Mutational analysis of a nanobody against a bacterial response regulator

Target, a bacterial response regulator or one domain of it: MIKRILVIDDDEAIRKVFLLALEGTSFQVDTVSSGEKGIEMVQEQSYDLIYIDLKMPGMNGVDTLKKIRKINPDIPVYIITAYYGEFADQLTKAQADGLNFELMMKPLTMDQIVCLTRGILEGSTLY

Starting nanobody (VHH): EVKLVESGGGLVQPGGSLRLSCAASGSIFNFIIMGWYRQTPGKQRDLVADIVGGKRPDYGDSVKGRFTISRDNTKNTVYLQMNSLKPEDTAVYYCYGLDGYMEYYWGQGTQVTVSS

This is the structural model for those sequences.
Amino acid sequence: MIKRILVIDDDEAIRKVFLLALEGTSFQVDTVSSGEKGIEMVQEQSYDLIYIDLKMPGMNGVDTLKKIRKINPDIPVYIITAYYGEFADQLTKAQADGLNFELMMKPLTMDQIVCLTRGILEGSTLY
Amino acid sequence: EVKLVESGGGLVQPGGSLRLSCAASGSIFNFIIMGWYRQTPGKQRDLVADIVGGKRPDYGDSVKGRFTISRDNTKNTVYLQMNSLKPEDTAVYYCYGLDGYMEYYWGQGTQVTVSS
């Protein structure tokens, strides 16, 4: 069964980095440029892992995740950010309100993307 | 402290060619992406071309088939061959690089003018 990953990031170069990092894997990677488009993809397709950039124009990563959780409460989600301080209050409140996600702090390398993704999607078969 | 230095811009007639180059100075930084954006007055910056992992060129729709990007990873240098230039290609061309920590680096820009 092919695992599907969704990457939500308004930065085109970052989306290319995810595609490059994961191209040697068997995973199918979809990328979208906005929270709104990400929500549409989750409504139309099943995903096994979602990466969300925190700072995006319009709908930010926390708001995007809140809407995704109304559609699917269980998909593993990692919010990726260099902007923890700017969003610290919003992230703290979201976690206190029970919003389920993991946080990945930049800097983040391609090797870290591969290792994390395989650990999440293949790790249960390697224990 | 890492600076990207563009060269090769200028004035050219429609149908002509220019070759832009961009080199990282004072560093042995390795960029995973290098390329160009362009900006005309009053408009947002558009991707012209970039090259990912030194091997995967990507082009904006308006330049595909006319422009060629290449990269010399040993020199941290990226090149843009611009052929069949049109007046709408007139813009400031900005070199950029994305490092292994996903941090952006930008050049100061070089003017390309295609006179009609």

Residues are numbered sequentially along each chain, without an antibody numbering scheme. All structures and effects described here came from computational prediction and may differ from real binding.

The site comprised a helical face of the target, bearing A13, I14, K16, V17, L20 and E23, together with D11 and the stretch from K106 to M110. Initially, nanobody residues I32 and I33 (CDR1) lay against target V17, M110 and A13. In CDR2, V52 touched K16 and L20, D50 and D58 formed salt bridges with K16, and R56 paired with E23. CDR3 contributed L98, Y101, M102 and Y104. Each mutant was compared with the parent sequence, meaning the best design up to that point. All mutations were in the nanobody.

1. Combining I33E in CDR1 with M102L in CDR3 made the modelled interaction much weaker. I33 had rested on target A13, and M102 on I14, V17 and I113, but the mutant could not be placed reliably. A carboxylate on a nonpolar surface may have been costly, although the two effects could not be separated.

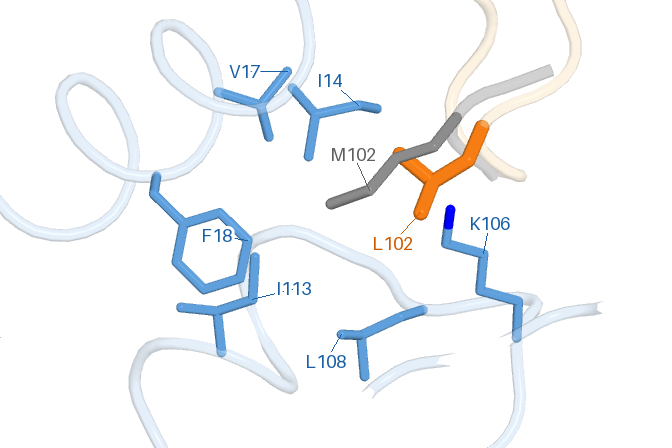
M102L, with the mutant laid onto the earlier pose, near target I14, V17 and I113 (old side chain gray, new one orange, target residues blue). In every panel, a dashed line is a polar contact in that particular model; some don't hold up in repeat predictions, and the text doesn't count them.

2. K55R in CDR2 left predicted affinity essentially unchanged. The lysine had no consistent partner, whereas arginine reached target L20 and formed a salt bridge with E23. Exposed ion pairs often add little, since water already solvates both charges. The parent sequence was retained.

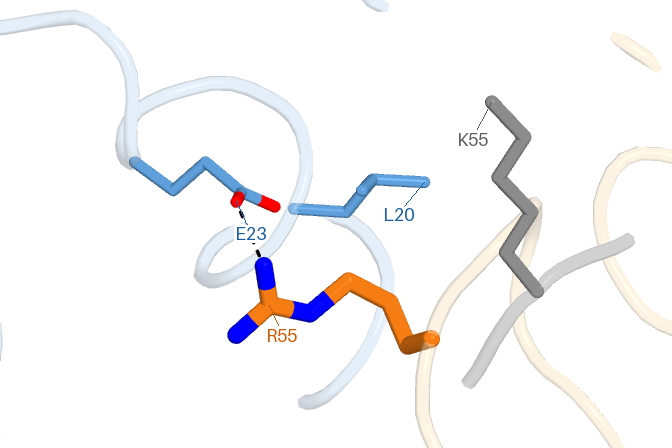
K55R beside target L20 and E23.

3. With I33L alone, predicted affinity was far lower. Isoleucine had contacted target A13, while leucine gave no dependable pose. As neither glutamate nor this similarly hydrophobic isomer had been accommodated, the position may require the β-branched shape of isoleucine.

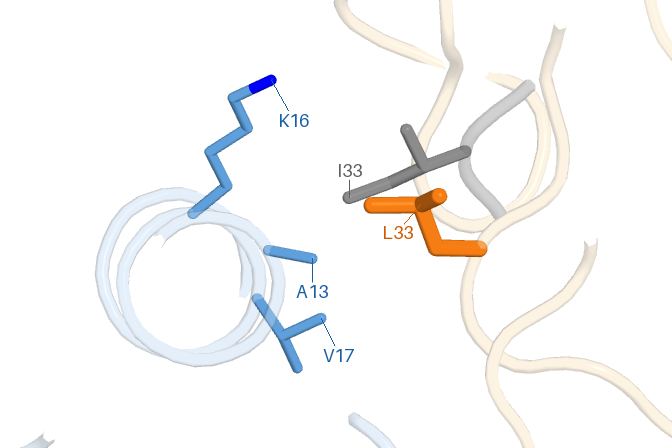
I33L near target A13, K16 and V17.

4. Y104H in CDR3 strengthened the modelled interaction and was carried forward. Histidine kept the hydrogen bond and packing with target D11 but gave up the tyrosine's contact with A13. The nanobody shifted, bringing I33 and V52 onto V17, and V52 onto M110. D50 and D58 no longer packed against K16, and D58 moved away from the like charge of target E12. The smaller ring may have allowed better seating on the helix.

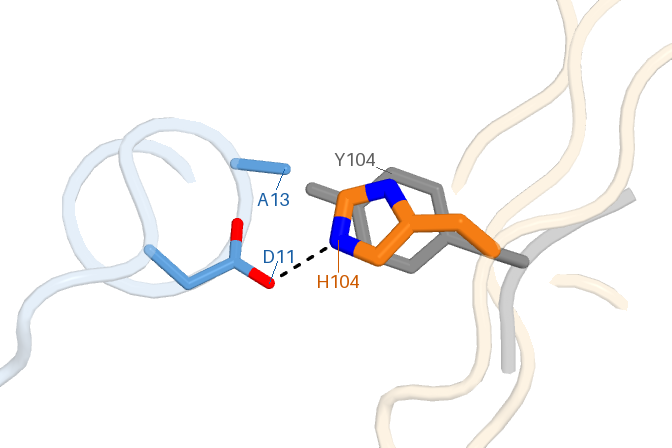
Y104H beside target D11 and A13.

5. Predicted affinity was lower for Y101I in CDR3. Tyrosine had covered target K106 and P107, whereas isoleucine touched only P107. In the shifted pose, nanobody Y96 met A13 and M102 met V17, but I32, I33 and V52 all left V17, and D58 again approached E12. A flat ring, well suited to lying against proline, may have helped orient the nanobody.

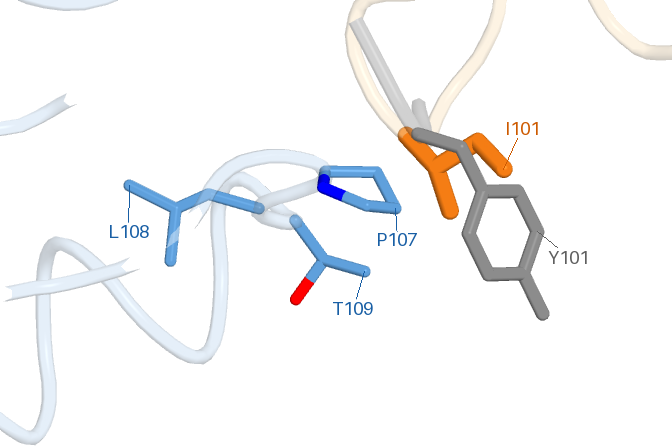
Y101I near target P107, L108 and T109, with the old binder laid onto the new pose.

6. H104R weakened the modelled interaction greatly. Histidine had hydrogen-bonded to target D11, and with arginine no convincing complex emerged. Although arginine could in principle pair with aspartate, the position appeared to favor a compact ring over a long, charged chain.

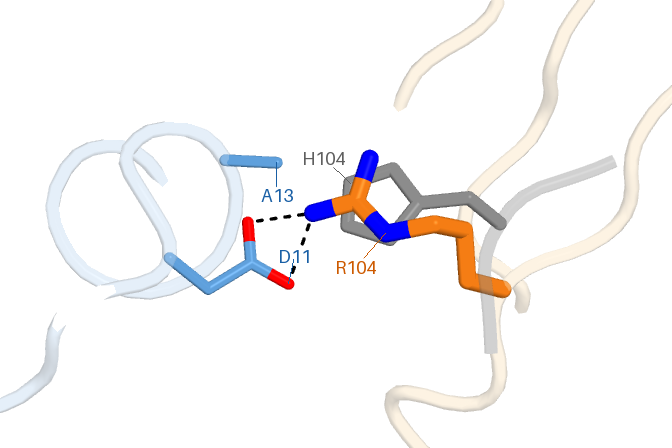
H104R near target D11 and A13.

7. M102W made little difference to predicted affinity and was not retained. Methionine had contacted target I14, K106 and L108, and tryptophan extended this to F18 and I80. Meanwhile, L98 lost A13 and H104 stopped packing on D11. Those losses may have offset the added burial, or bulk may simply have offered little here.

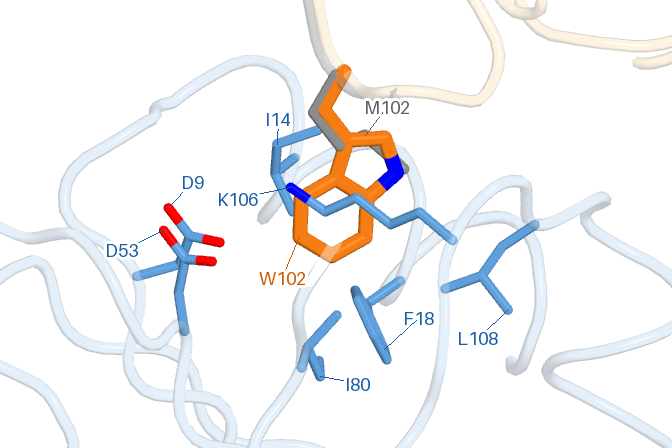
M102W among target I14, F18, I80, K106 and L108.

8. For Y101R, predicted affinity was much lower. The tyrosine's packing on target K106 and P107 gave way to an uncertain pose. As with isoleucine, loss of the ring was a plausible cause, perhaps compounded by a positive charge near K106.

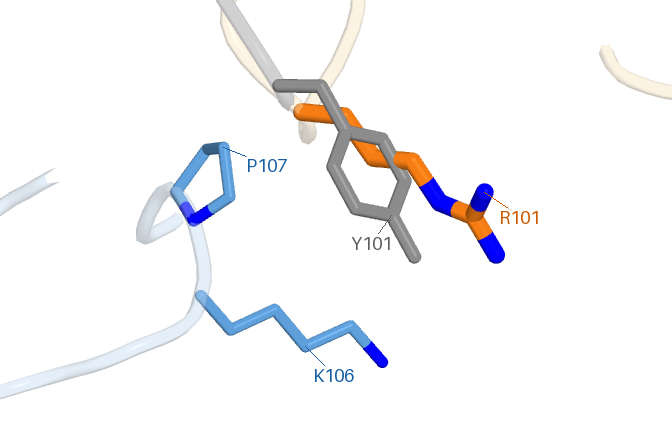
Y101R near target K106 and P107.

9. The pair I32L (CDR1) and G54D (CDR2) gave a stronger modelled interaction and became the parent sequence. Leucine kept target V17 and exchanged M110 for L108 and T109, spanning the helix and the adjacent loop. Position 54 had no stable target contact before or after. Leucine thus offered the more visible explanation, but neither mutation was tested alone.

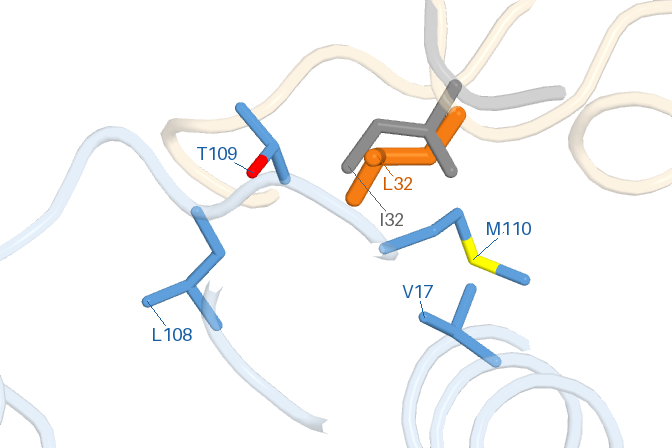
I32L among target V17, L108, T109 and M110.

10. When L32F was combined with D50P in CDR2, the modelled interaction became far weaker. L32 had lain on target V17, L108 and T109, and D50 had paired with K16, but no trustworthy pose remained. Phenylalanine may have crowded the interface, while proline removed the charge and could have distorted its β-strand.

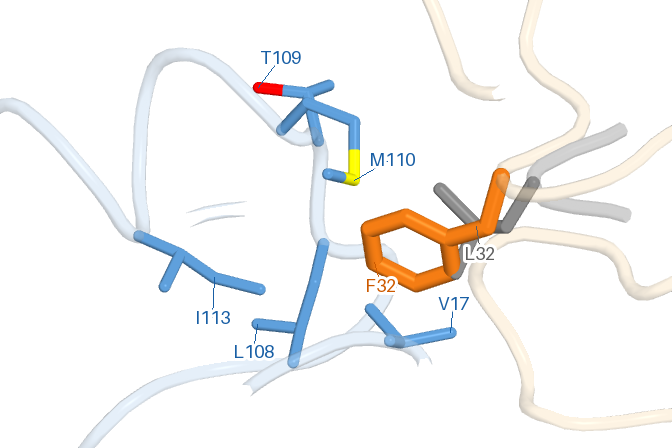
L32F near target V17, L108, T109 and M110.

11. M102S raised predicted affinity and joined the parent sequence. Methionine had been packing against target I14, I80, K106 and L108. Serine retained only the I14 packing and formed a hydrogen bond with K106. Together with the tryptophan result, this suggested that a well-placed polar group was worth more here than hydrophobic volume.

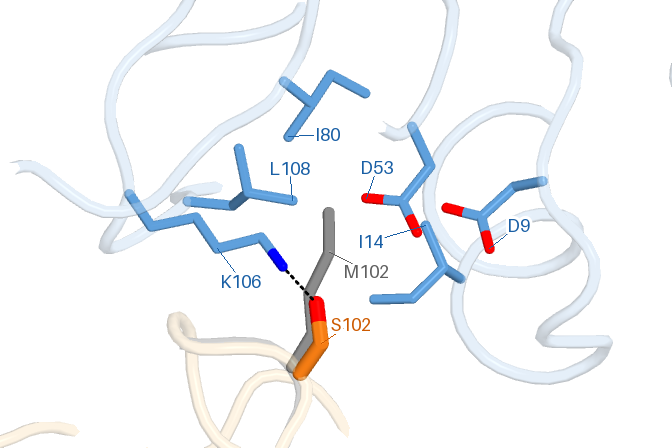
M102S among target I14, I80, K106 and L108.

12. Predicted affinity fell steeply with G53L (CDR2) and L98I (CDR3). Leucine at 53 rested on target M110, which glycine had only grazed, while isoleucine at 98 kept A13 but lost I14. L32 also lost T109, and V52 lost K16 and V17. Either mutation could have loosened the fit against the helix.

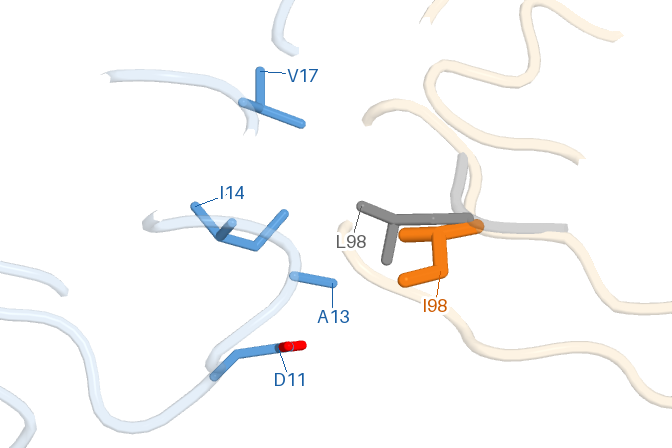
L98I near target D11, A13, I14 and V17.

13. L32M together with G100A in CDR3 weakened the modelled interaction. Methionine kept target V17 and L108 but not T109. Alanine preserved the glycine's backbone hydrogen bond with L108 and added contact with P107. A poorer fit at 32 or reduced backbone freedom at 100 may have outweighed that addition.

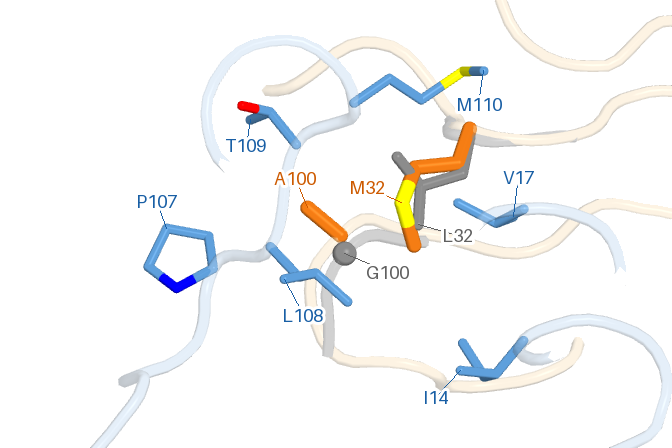
L32M and G100A near target V17, P107, L108 and T109.

14. The mutant carrying K55H and G100F had much lower predicted affinity. K55 by then lay on target L20 and M110, and histidine kept both while hydrogen-bonding to the L20 backbone. Phenylalanine added P107 and T109 and retained the backbone bond with L108. However, L32 traded L108 and T109 for M110, and I33 lost A13. The new ring at 100 may have displaced CDR1, though its role was not isolated.

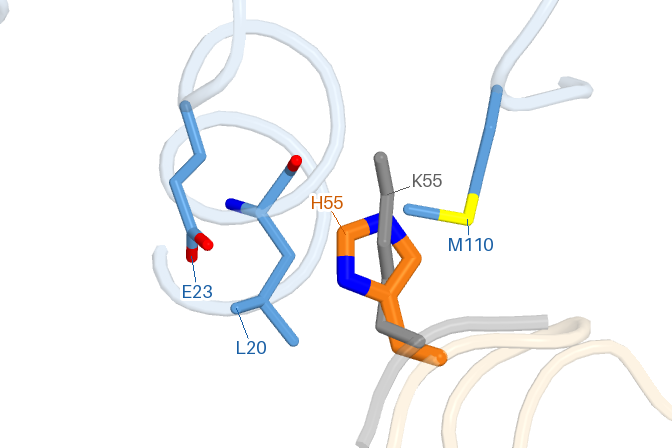
K55H near target L20, E23 and M110.

15. With V52L in CDR2 and L98V, the modelled interaction was weaker. Leucine at 52 kept target V17, L20 and M110 but lost K16. Valine at 98, like isoleucine earlier, touched A13 without reaching I14. This recurring loss suggested that leucine's reach mattered at 98, although both substitutions there had been accompanied by another mutation.

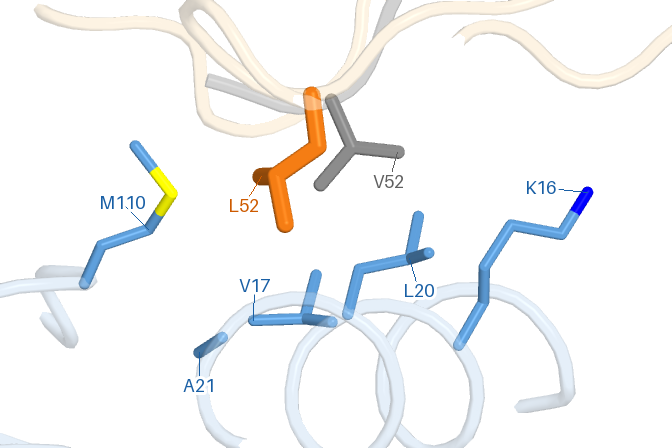
V52L among target K16, V17, L20 and M110.

16. Predicted affinity was about the same after G53D, which was not adopted. Aspartate made fuller contact with target M110 than glycine had, but a carboxylate probably gains little from a nonpolar neighbor. Position 53 could therefore accept a side chain, which cast some suspicion on L98I in mutant 12 without clearing the bulkier G53L.

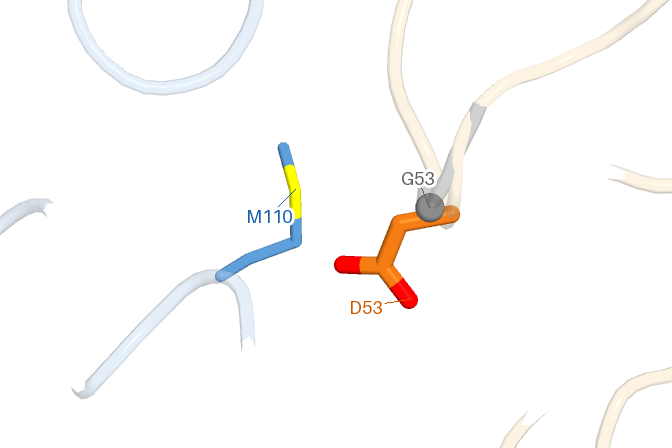
G53D beside target M110.

17. L32Y lowered predicted affinity. Tyrosine kept target V17, L108 and T109, added I14 and M110, and hydrogen-bonded to the L108 backbone, while S102 gained packing on K106. These richer contacts did not explain the result. Strain from a large ring was possible, and would be consistent with the mutant containing L32F.

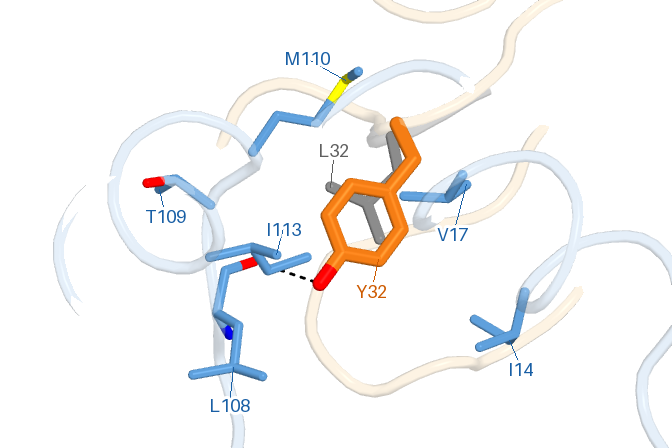
L32Y among target I14, V17, L108, T109 and M110.

18. K55R combined with Y101V gave a weaker modelled interaction. Arginine kept target L20 and M110, added A21, and hydrogen-bonded to the backbones of L20 and A21. Valine still touched K106 and P107, but L98 lost I14. Since K55R had been neutral in an earlier parent and other replacements of Y101 had been unfavorable, loss of the tyrosine was the likelier cause.

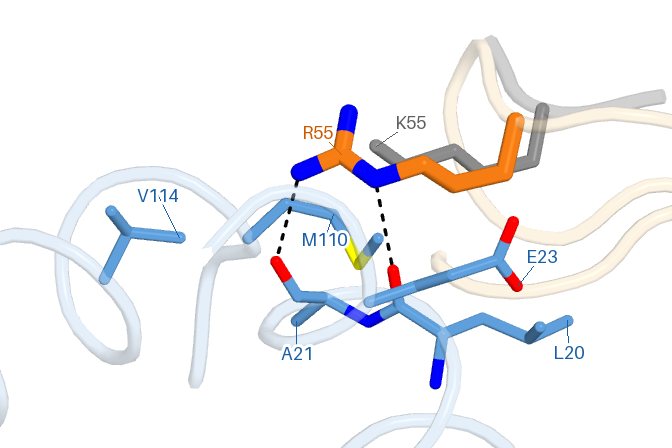
K55R near target L20, A21, E23 and M110.

The best design was mutant 11, which carried I32L, G54D, M102S and Y104H. Its interface was modelled with confidence, and its predicted affinity was far higher than that of the starting nanobody.

Final sequence: EVKLVESGGGLVQPGGSLRLSCAASGSIFNFLIMGWYRQTPGKQRDLVADIVGDKRPDYGDSVKGRFTISRDNTKNTVYLQMNSLKPEDTAVYYCYGLDGYSEHYWGQGTQVTVSS

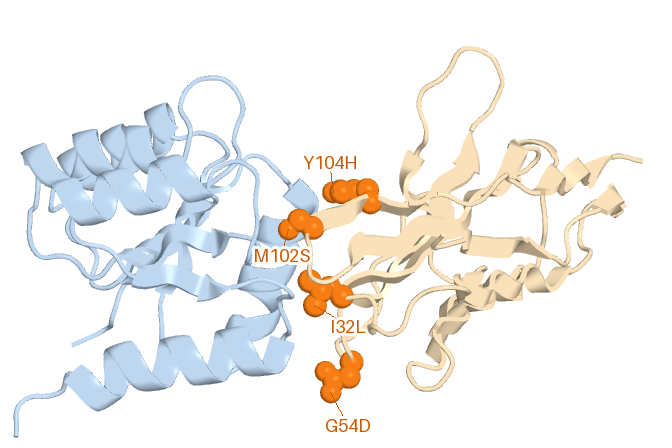
The whole final complex, with the target pale blue, the nanobody pale orange and side chains that differ from the start shown as orange spheres.

Overall, the predictions favored medium-sized aliphatic side chains against the target's nonpolar face: nanobody L32 on V17, L108 and T109, I33 on A13 and V17, V52 on K16, V17, L20 and M110, and L98 on A13 and I14. Along the target loop, they favored an aromatic Y101 over K106 and P107, with F29 also on P107, and glycine at 100 bonded to the L108 backbone. The target's charged residues were met by compact polar partners, with H104 at D11, S102 at K106, and D50 and D58 at K16. The predictions argued against replacing I33 or Y101, placing arginine at 104, or putting a large ring at 32. On the less direct evidence of double mutants, they also discouraged β-branching at 98 and any side chain at 100. Added contact at 53 or 55, or added bulk at 102, brought no predicted gain, so shape and placement appeared to matter more on this surface than the extent of contact.